A methionine, its flexible side chain carrying a sulfur atom, sits on a helix of our target, with alanine and glycine as small neighbors and two glutamates farther along. The target is a putative Se/S carrier protein-like domain-containing protein from the Terrabacteria group, and the binder is a nanobody.

Target sequence: MREKRPALVITFPTTAAAMGCETLCIERGLPGRTIPVPGEVAAGCGLAWKALPSDEELLRGELAAAGIPTEGYTVIDMWEVVR

Starting nanobody: QVQLVESGGGLVQAGGSLRLSCAASGFTVSTLPMAWYRQAPGKQRELVAAIASNGRRAYADFVKGRFTISRGNAKNTVYLQMNSLSVEDTAVYYCATVLLDSSGAFVEYWGQGTQVTVSS

Co-folded model of the target and the binder:
Amino acid sequence: MREKRPALVITFPTTAAAMGCETLCIERGLPGRTIPVPGEVAAGCGLAWKALPSDEELLRGELAAAGIPTEGYTVIDMWEVVR
Amino acid sequence: QVQLVESGGGLVQAGGSLRLSCAASGFTVSTLPMAWYRQAPGKQRELVAAIASNGRRAYADFVKGRFTISRGNAKNTVYLQMNSLSVEDTAVYYCATVLLDSSGAFVEYWGQGTQVTVSS
């Protein structure tokens, strides 16, 4: 069964920034995972970071402190497998 | 130290296939994002494909399902399988990754590149 759930999608101007975000989050145990950029979101590269909407303040702070450029923070409903 | 070494390039006829390899040392490929870029003479370097540490993949629009990025964790290597090649795919292909230094700045690492030449 699938349900739509809100997800935070962070987009980046370059692939290097998206890769930097992933490396940072793995090293510091930050929430989320890399996804392909969803079709309803415009982005400068094809990778995005997906997390919970409640993670936005934490992730904004950590990415800014690390000097990682971001393009957008967008909450969209995404289908997720439930069960 | 971090090092990336590309191989598998060469001359191929249009419609043909090549498999590029990127051998990594100084880090484990399964723990970091990896990407392939290319640069043709007189053009800017452009993304071809990327693979996240969780296996999610992204491709440039021009790939159109012809290329596949994958990783061989047992060999600490990332691959680019290139099918249905055309003259427009002629370029030097580079693999790359990003690490964070102690100050939180990210550092890009690149290989030396491998030449792919597609003849008509």
């Amino acid at each position: 069964m699938r349900e739509k759930r809100p997800a935070l999608v962070i987009t980046f101007p370059t692939t290097a920034a998206a890769m930097g975000c992933e490396t940072l989050c793995i090293e510091r145990g930050l929430p989320g995972r890399t996804i392909p950029v969803p079709g309803e979101v415009a982005a400068g590269c094809g990778l995005a970071w997906k997390a919970l909407p409640s993670d936005e303040e934490l992730l904004r702070g950590e990415l800014a402190a690390a000097g990682i450029p971001t393009e957008g923070y967008t909450v969209i409903d995404m289908w997720e497998v439930v069960r | 130290q971090v090092q990336l070494v590309e191989s598998g390039g060469g001359l191929v006829q249009a419609g043909g296939s090549l498999r590029l390899s990127c051998a990594a040392s100084g880090f484990t490929v399964s723990t970091l994002p990896m990407a392939w870029y290319r640069q043709a003479p007189g053009k800017q370097r452009e993304l071809v494909a990327a693979i996240a540490s969780n296996g999610r993949r992204a491709y440039a629009d021009f790939v159109k399902g012809r290329f596949t990025i994958s990783r061989g964790n047992a060999k600490n290597t990332v691959y680019l399988q290139m099918n249905s090649l055309s003259v427009e795919d002629t370029a030097v292909y580079y693999c790359a990754t990003v690490l964070l230094d102690s100050s939180g700045a990210f550092v890009e690492y690149w290989g030396q590149g491998t030449q792919v030449t597609v003849s008509s």

Every structure and outcome here comes from a structural model, so the effects are plausible predictions that no measurement has checked. Numbering runs sequentially along each chain, without an antibody scheme. Each candidate mutates the parent, the best nanobody so far, and is compared with it.

## Candidate 1: Pro33Leu

Q: The starting nanobody has no reliable placement on the target, so its contacts are unknown. What does Pro33Leu do in CDR1, the first binding loop?

A: It is predicted to impair binding, and the parent stays. Proline's ring may help shape the loop, but the placement is still too uncertain to say.

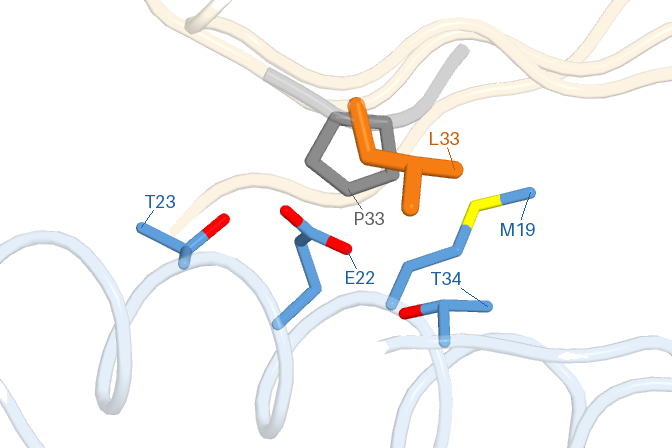
Pro33Leu, with the old side chain gray, the new one orange, and target Met19, Glu22, Thr23 and Thr34 blue. In every panel, a dashed line is a polar contact in that particular model; the text counts only contacts that most of the models share.

## Candidate 2: Val98Glu and Leu99Tyr

Q: What if Val98Glu and Leu99Tyr put a charge and an aromatic ring into CDR3?

A: Modelled binding is impaired, and both are dropped. No dependable pose emerges to show which mutation matters.

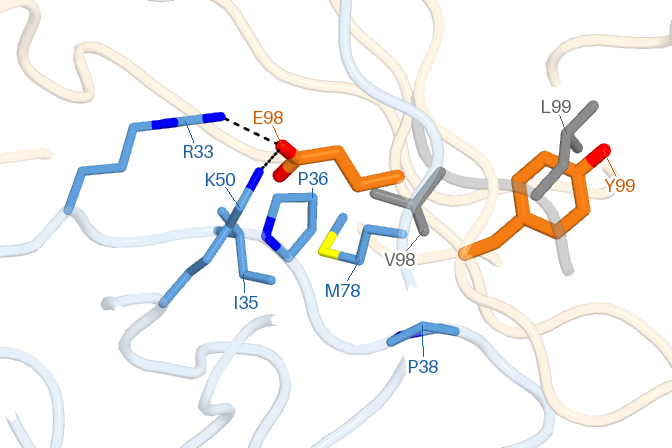
Val98Glu and Leu99Tyr, with the parent overlaid on the new pose, near target Arg33, Ile35, Pro36 and Lys50.

## Candidate 3: Ser53Gln and Leu99Ile

Q: Ser53Gln lengthens a polar side chain in CDR2, while Leu99Ile moves a branch point in CDR3. How does the pair fare?

A: It is predicted to impair binding and is set aside. With the docking unresolved, contacts offer no explanation.

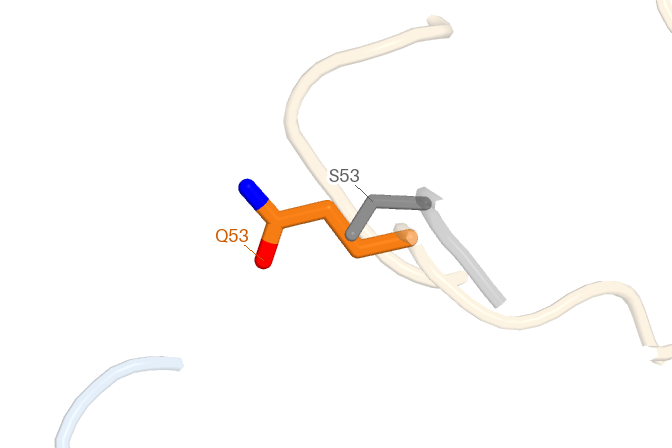
Ser53Gln, with the parent overlaid on the new pose and no target residue near enough to draw.

## Candidate 4: Val98Glu

Q: What does Val98Glu do by itself?

A: The model predicts impaired binding, so valine stays. The pose remains doubtful, but burying a charge is costly, and this position may prefer a nonpolar group.

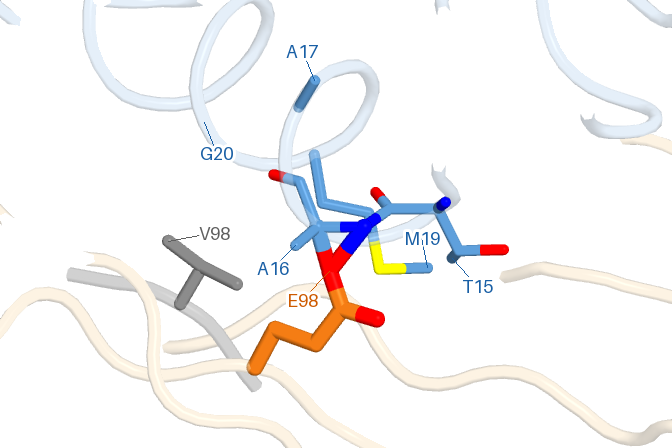
Val98Glu beside target Thr15, Ala16, Ala17, Met19 and Gly20.

## Candidate 5: Ala105Trp

Q: Ala105Trp exchanges a methyl group in CDR3 for the largest aromatic side chain. What follows?

A: Predicted binding is impaired, and alanine is retained. The nanobody still has no settled position from which to read a cause.

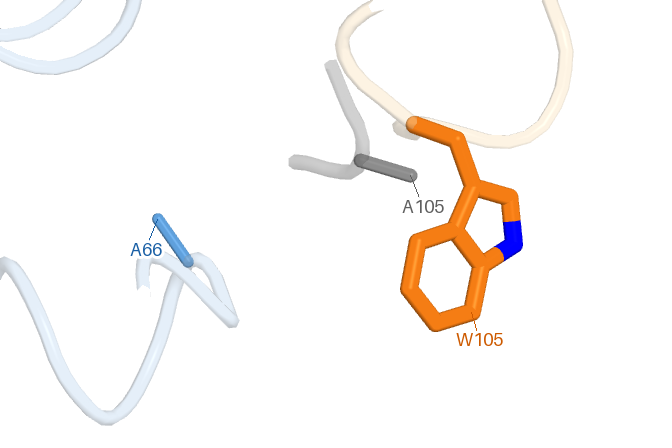
Ala105Trp near target Ala66.

## Candidate 6: Arg56Ile

Q: Arg56 in CDR2 is long and positively charged, with no known partners. What comes of Arg56Ile?

A: It is predicted to improve binding greatly, and this candidate becomes the parent. The complex now has a credible pose, with Ile56 resting against Thr34, Ile35 and Pro36 on a target strand. That largely nonpolar patch probably suits a compact, uncharged side chain better than arginine.

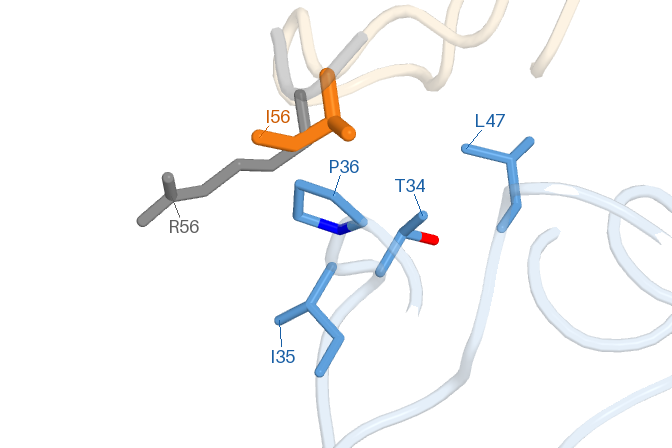
Arg56Ile with target Thr34, Ile35, Pro36 and Leu47.

## Candidate 7: Phe106Leu

Q: Phe106 in CDR3 lies against target Gly67, Ile68 and Pro69. What happens when Phe106Leu removes its ring?

A: Binding is predicted to improve, and the mutation joins Ile56 in the parent. Leu106 still meets target Ile68 but now reaches Gly20 and Thr23 on the helix. The backbone of binder Gly104 gains a hydrogen bond to target Arg28, while binder Glu108 leaves target Ala16. Shedding bulk may let the loop settle more comfortably.

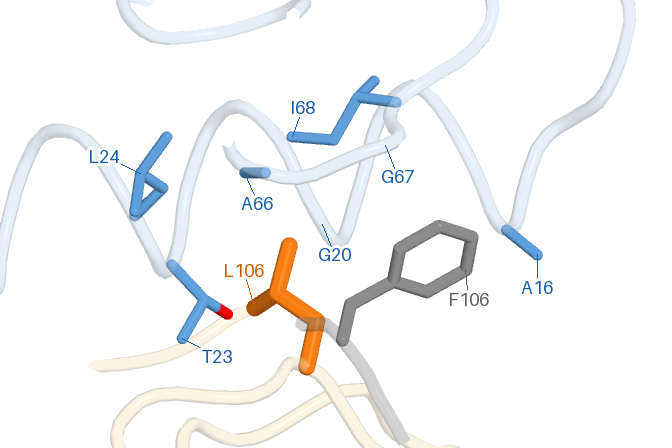
Phe106Leu among target Gly20, Thr23, Gly67 and Ile68.

## Candidate 8: Arg57Thr

Q: Arg57 in CDR2 only grazes target Leu47. How does Arg57Thr compare?

A: Predicted binding is about the same, and the parent stays. Threonine makes equally faint contact, which suggests that this side chain contributes little to the interface.

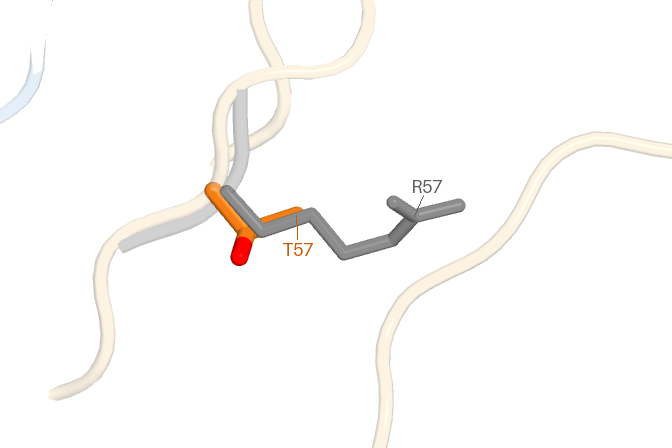
Arg57Thr, with no target residue close enough to show.

## Candidate 9: Leu106Gly

Q: Leu106 touches target Gly20, Thr23 and Ile68. What if Leu106Gly removes the side chain entirely?

A: The model sees little difference in binding, and leucine is kept. Gly106 forms a backbone-to-backbone hydrogen bond with target Ala66. Binder Glu108 returns to target Ala16, and binder Gly104 loses its bond to target Arg28. These changes may cancel, and the earlier gain may owe more to losing phenylalanine than to adding leucine.

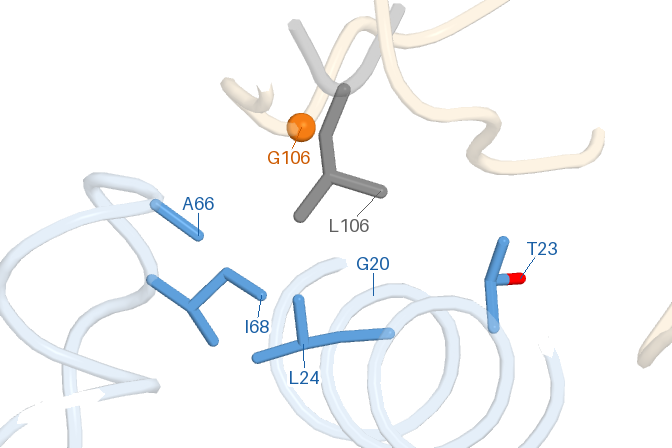
Leu106Gly with target Gly20, Thr23, Leu24, Ala66 and Ile68.

## Candidate 10: Arg57Ser

Q: Where Arg57 brushes target Leu47, what does the much smaller side chain of Arg57Ser do?

A: It leaves computed binding essentially unchanged and is not adopted. Serine skims the same leucine, so neither length nor charge seems important here.

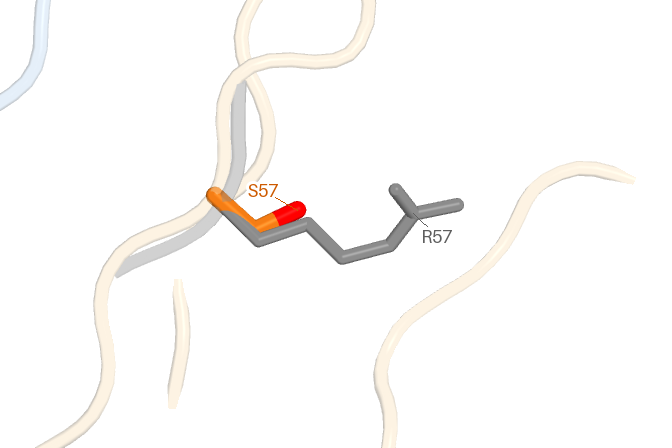
Arg57Ser, with no target residue within drawing range.

## Candidate 11: Ala52Leu and Val98His

Q: Ala52 in CDR2 touches target Thr34. Val98 lies over target Ala16, Met19 and Gly20, and its backbone hydrogen-bonds to Thr23. What do Ala52Leu and Val98His do together?

A: They are predicted to impair binding severely, and neither is kept. Leu52 adds contacts with target Met19, Glu22 and Leu47, while His98 keeps the backbone bond but trades packing against Met19 for Thr23. Binder Ala58 and Leu100 lose target Gly46 and Leu24, respectively. Either larger residue, or both, may be wedging the surfaces apart.

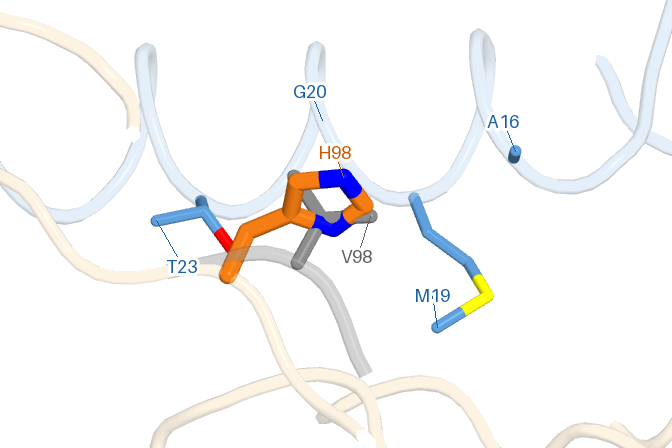
Val98His against target Ala16, Met19, Gly20 and Thr23.

## Candidate 12: Met34Trp and Ile56Tyr

Q: Met34 in CDR1 scarcely reaches target Met19, and Ile56 covers target Thr34, Ile35 and Pro36. How do Met34Trp and Ile56Tyr fare?

A: Modelled binding is sharply impaired, so the parent stands. Both aromatics keep their predecessors' partners, though binder Leu32 loses target Thr23. The contacts explain little of so large a drop. Position 34 usually points into a nanobody's core, where tryptophan could distort CDR1, but the tyrosine may also be responsible.

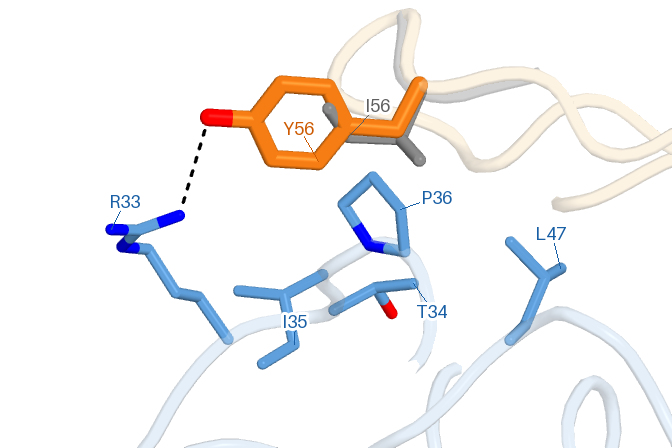
Ile56Tyr beside target Arg33, Thr34, Ile35, Pro36 and Leu47.

## Candidate 13: Pro33Ala

Q: Pro33 sits against target Met19 and Glu22. What is the effect of Pro33Ala?

A: Expected binding hardly moves, and proline remains. Alanine still touches Met19, and its backbone, now with the amide hydrogen that proline lacks, bonds to Glu22. This may offset losses elsewhere, as binder Ile56 parts from target Thr34 and binder Gly104 from target Arg28.

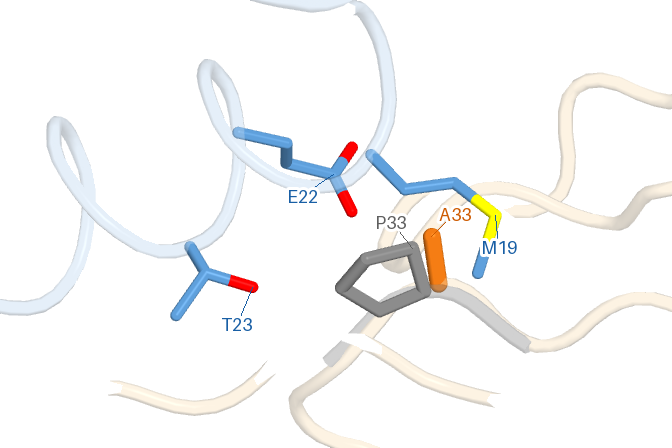
Pro33Ala with target Met19, Glu22 and Thr23.

## Candidate 14: Leu32Asp

Q: Leu32 in CDR1 leans on target Thr23. What does Leu32Asp change?

A: Very little in predicted binding, and the parent is retained. Aspartate gives up that contact and sits near the like charge of target Glu27. The contacts do not explain this tolerance, though exposure to water might soften the repulsion.

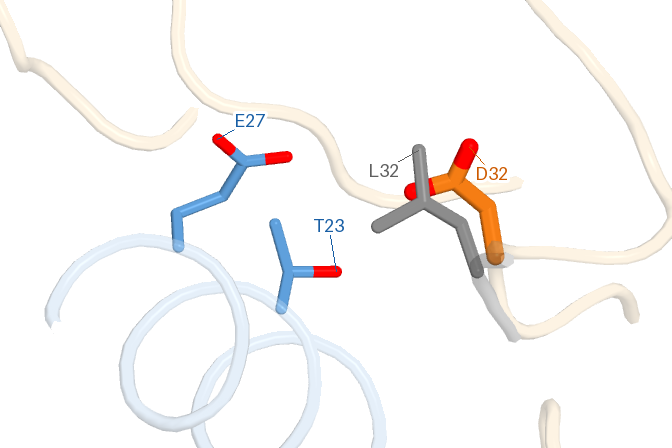
Leu32Asp near target Thr23 and Glu27.

## Candidate 15: Leu99Asn

Q: Leu99 makes only glancing contact with target Thr23. What if Leu99Asn turns it polar?

A: Binding is predicted to stay roughly level, so leucine stays. Asparagine is just as marginal, and binder Leu100 slips off target Leu24, a contact that appears dispensable.

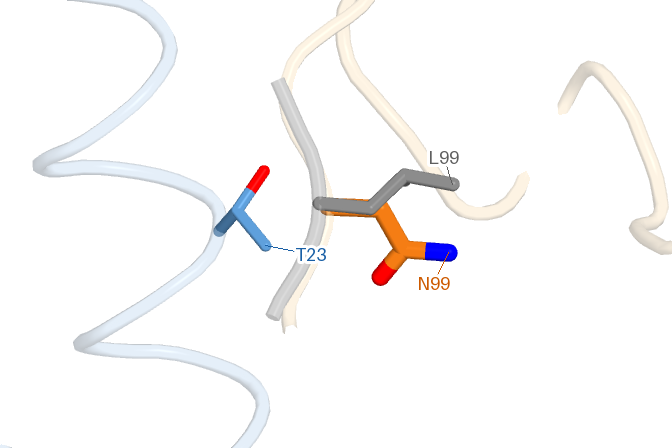
Leu99Asn next to target Thr23.

## Candidate 16: Leu32Tyr and Ile56Thr

Q: Leu32 meets target Thr23, and Ile56 meets target Thr34, Ile35 and Pro36. What happens when Leu32Tyr and Ile56Thr give each a hydroxyl group?

A: The pair is predicted to improve binding, and both enter the parent. Tyr32 keeps Thr23 and also reaches target Glu27, lying against it and forming a hydrogen bond. Thr56, branched like isoleucine, preserves the strand contacts and hydrogen-bonds to the backbone of target Thr34. Binder Leu100 loses target Leu24, and binder Gly104 its bond to target Arg28. The new polar bonds plausibly outweigh those losses, but neither mutation can be credited alone.

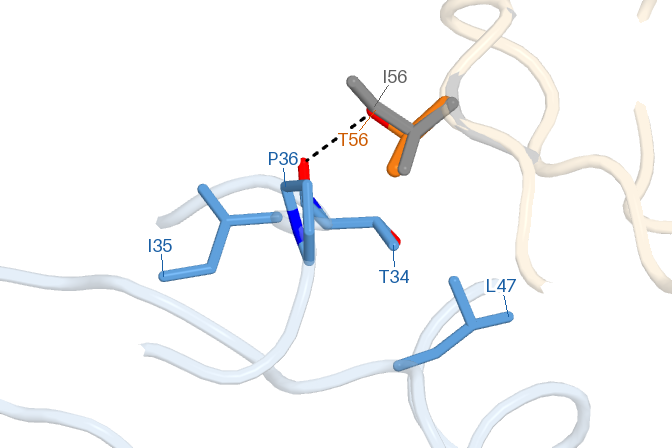
Ile56Thr against target Thr34, Ile35, Pro36 and Leu47.

## Candidate 17: Arg57Lys

Q: In this parent, Arg57 still just brushes target Leu47. What about Arg57Lys, which keeps the charge?

A: No appreciable change in binding is predicted, and arginine stays. Lysine is similarly peripheral, consistent with the threonine and serine results.

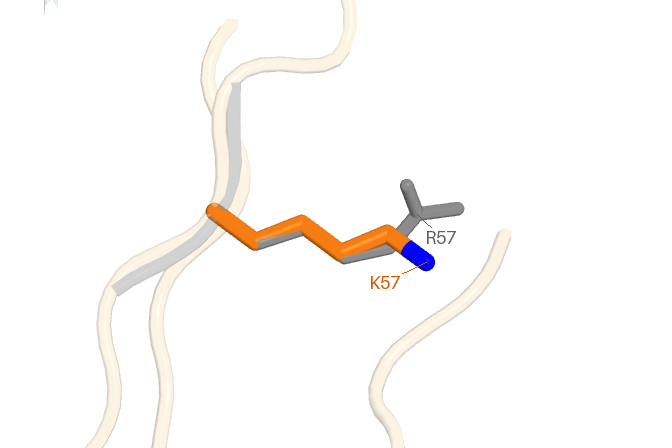
Arg57Lys, with no target residue near enough to appear.

## Candidate 18: Pro33Leu

Q: With Pro33 now placed against target Met19 and Glu22, what does Pro33Leu do in this parent?

A: It is predicted to impair binding, and proline is kept. Leucine retains both partners, adds target Leu47 and bonds through its backbone to Glu22, while binder Tyr37 gains contact with Met19. However, binder Thr56 loses both its packing and its hydrogen bond with target Thr34. Since alanine is tolerated in an earlier parent, the likely trouble is extra bulk nudging CDR2 away from the strand.

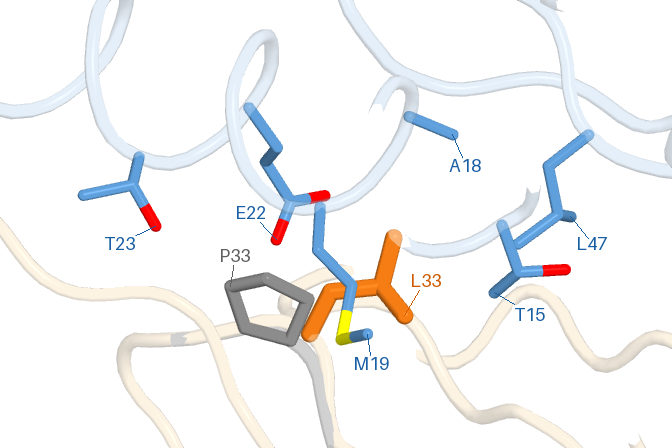
Pro33Leu among target Thr15, Met19, Glu22, Thr23 and Leu47.

## What this target wants

The best design is candidate 16, which differs from the start by Leu32Tyr, Arg56Thr and Phe106Leu. It is predicted to bind far better than the start, with a confidently modelled interface.

Final sequence: QVQLVESGGGLVQAGGSLRLSCAASGFTVSTYPMAWYRQAPGKQRELVAAIASNGTRAYADFVKGRFTISRGNAKNTVYLQMNSLSVEDTAVYYCATVLLDSSGALVEYWGQGTQVTVSS

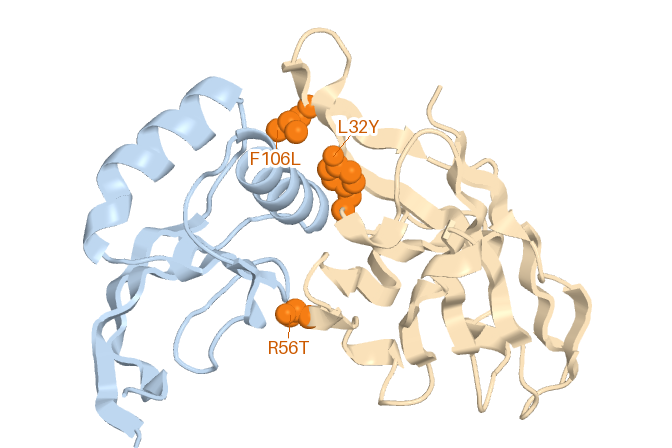
The whole final complex, with the target pale blue, the binder pale orange and the side chains that differ from the start as orange spheres.

The predictions favor modest nonpolar side chains around target Met19, supplied by binder Pro33, Ala35 and Val98. Along the same helix, the glutamates take hydrogen-bonding partners: target Glu22 pairs with binder Ser53, and target Glu27 with binder Tyr32, while binder Leu100 lies alongside. At binder position 106, between the helix and target Ile68, leucine is preferred to phenylalanine, and glycine does about as well as leucine.

The clearest preference is at binder position 56, facing the target strand from Thr34 to Pro36. The model favors a compact, branched, uncharged residue there, either isoleucine or, in company with Tyr32, threonine. Binder Ala52 and Asn54 also engage target Thr34. Binder Ala58 covers target Gly46 and Leu47, and the nanobody's own framework Leu47 meets target Thr15.

Binder positions 57 and 99 appear to allow some variety. The predictions disfavor arginine at 56, leucine at 33, glutamate at 98 and tryptophan at 105, the last two judged only without a reliable pose. They also disfavor enlarging 52 and 98 together, or 34 and 56 together. On this surface, a bigger side chain can gain contacts of its own while predicted binding as a whole gets weaker.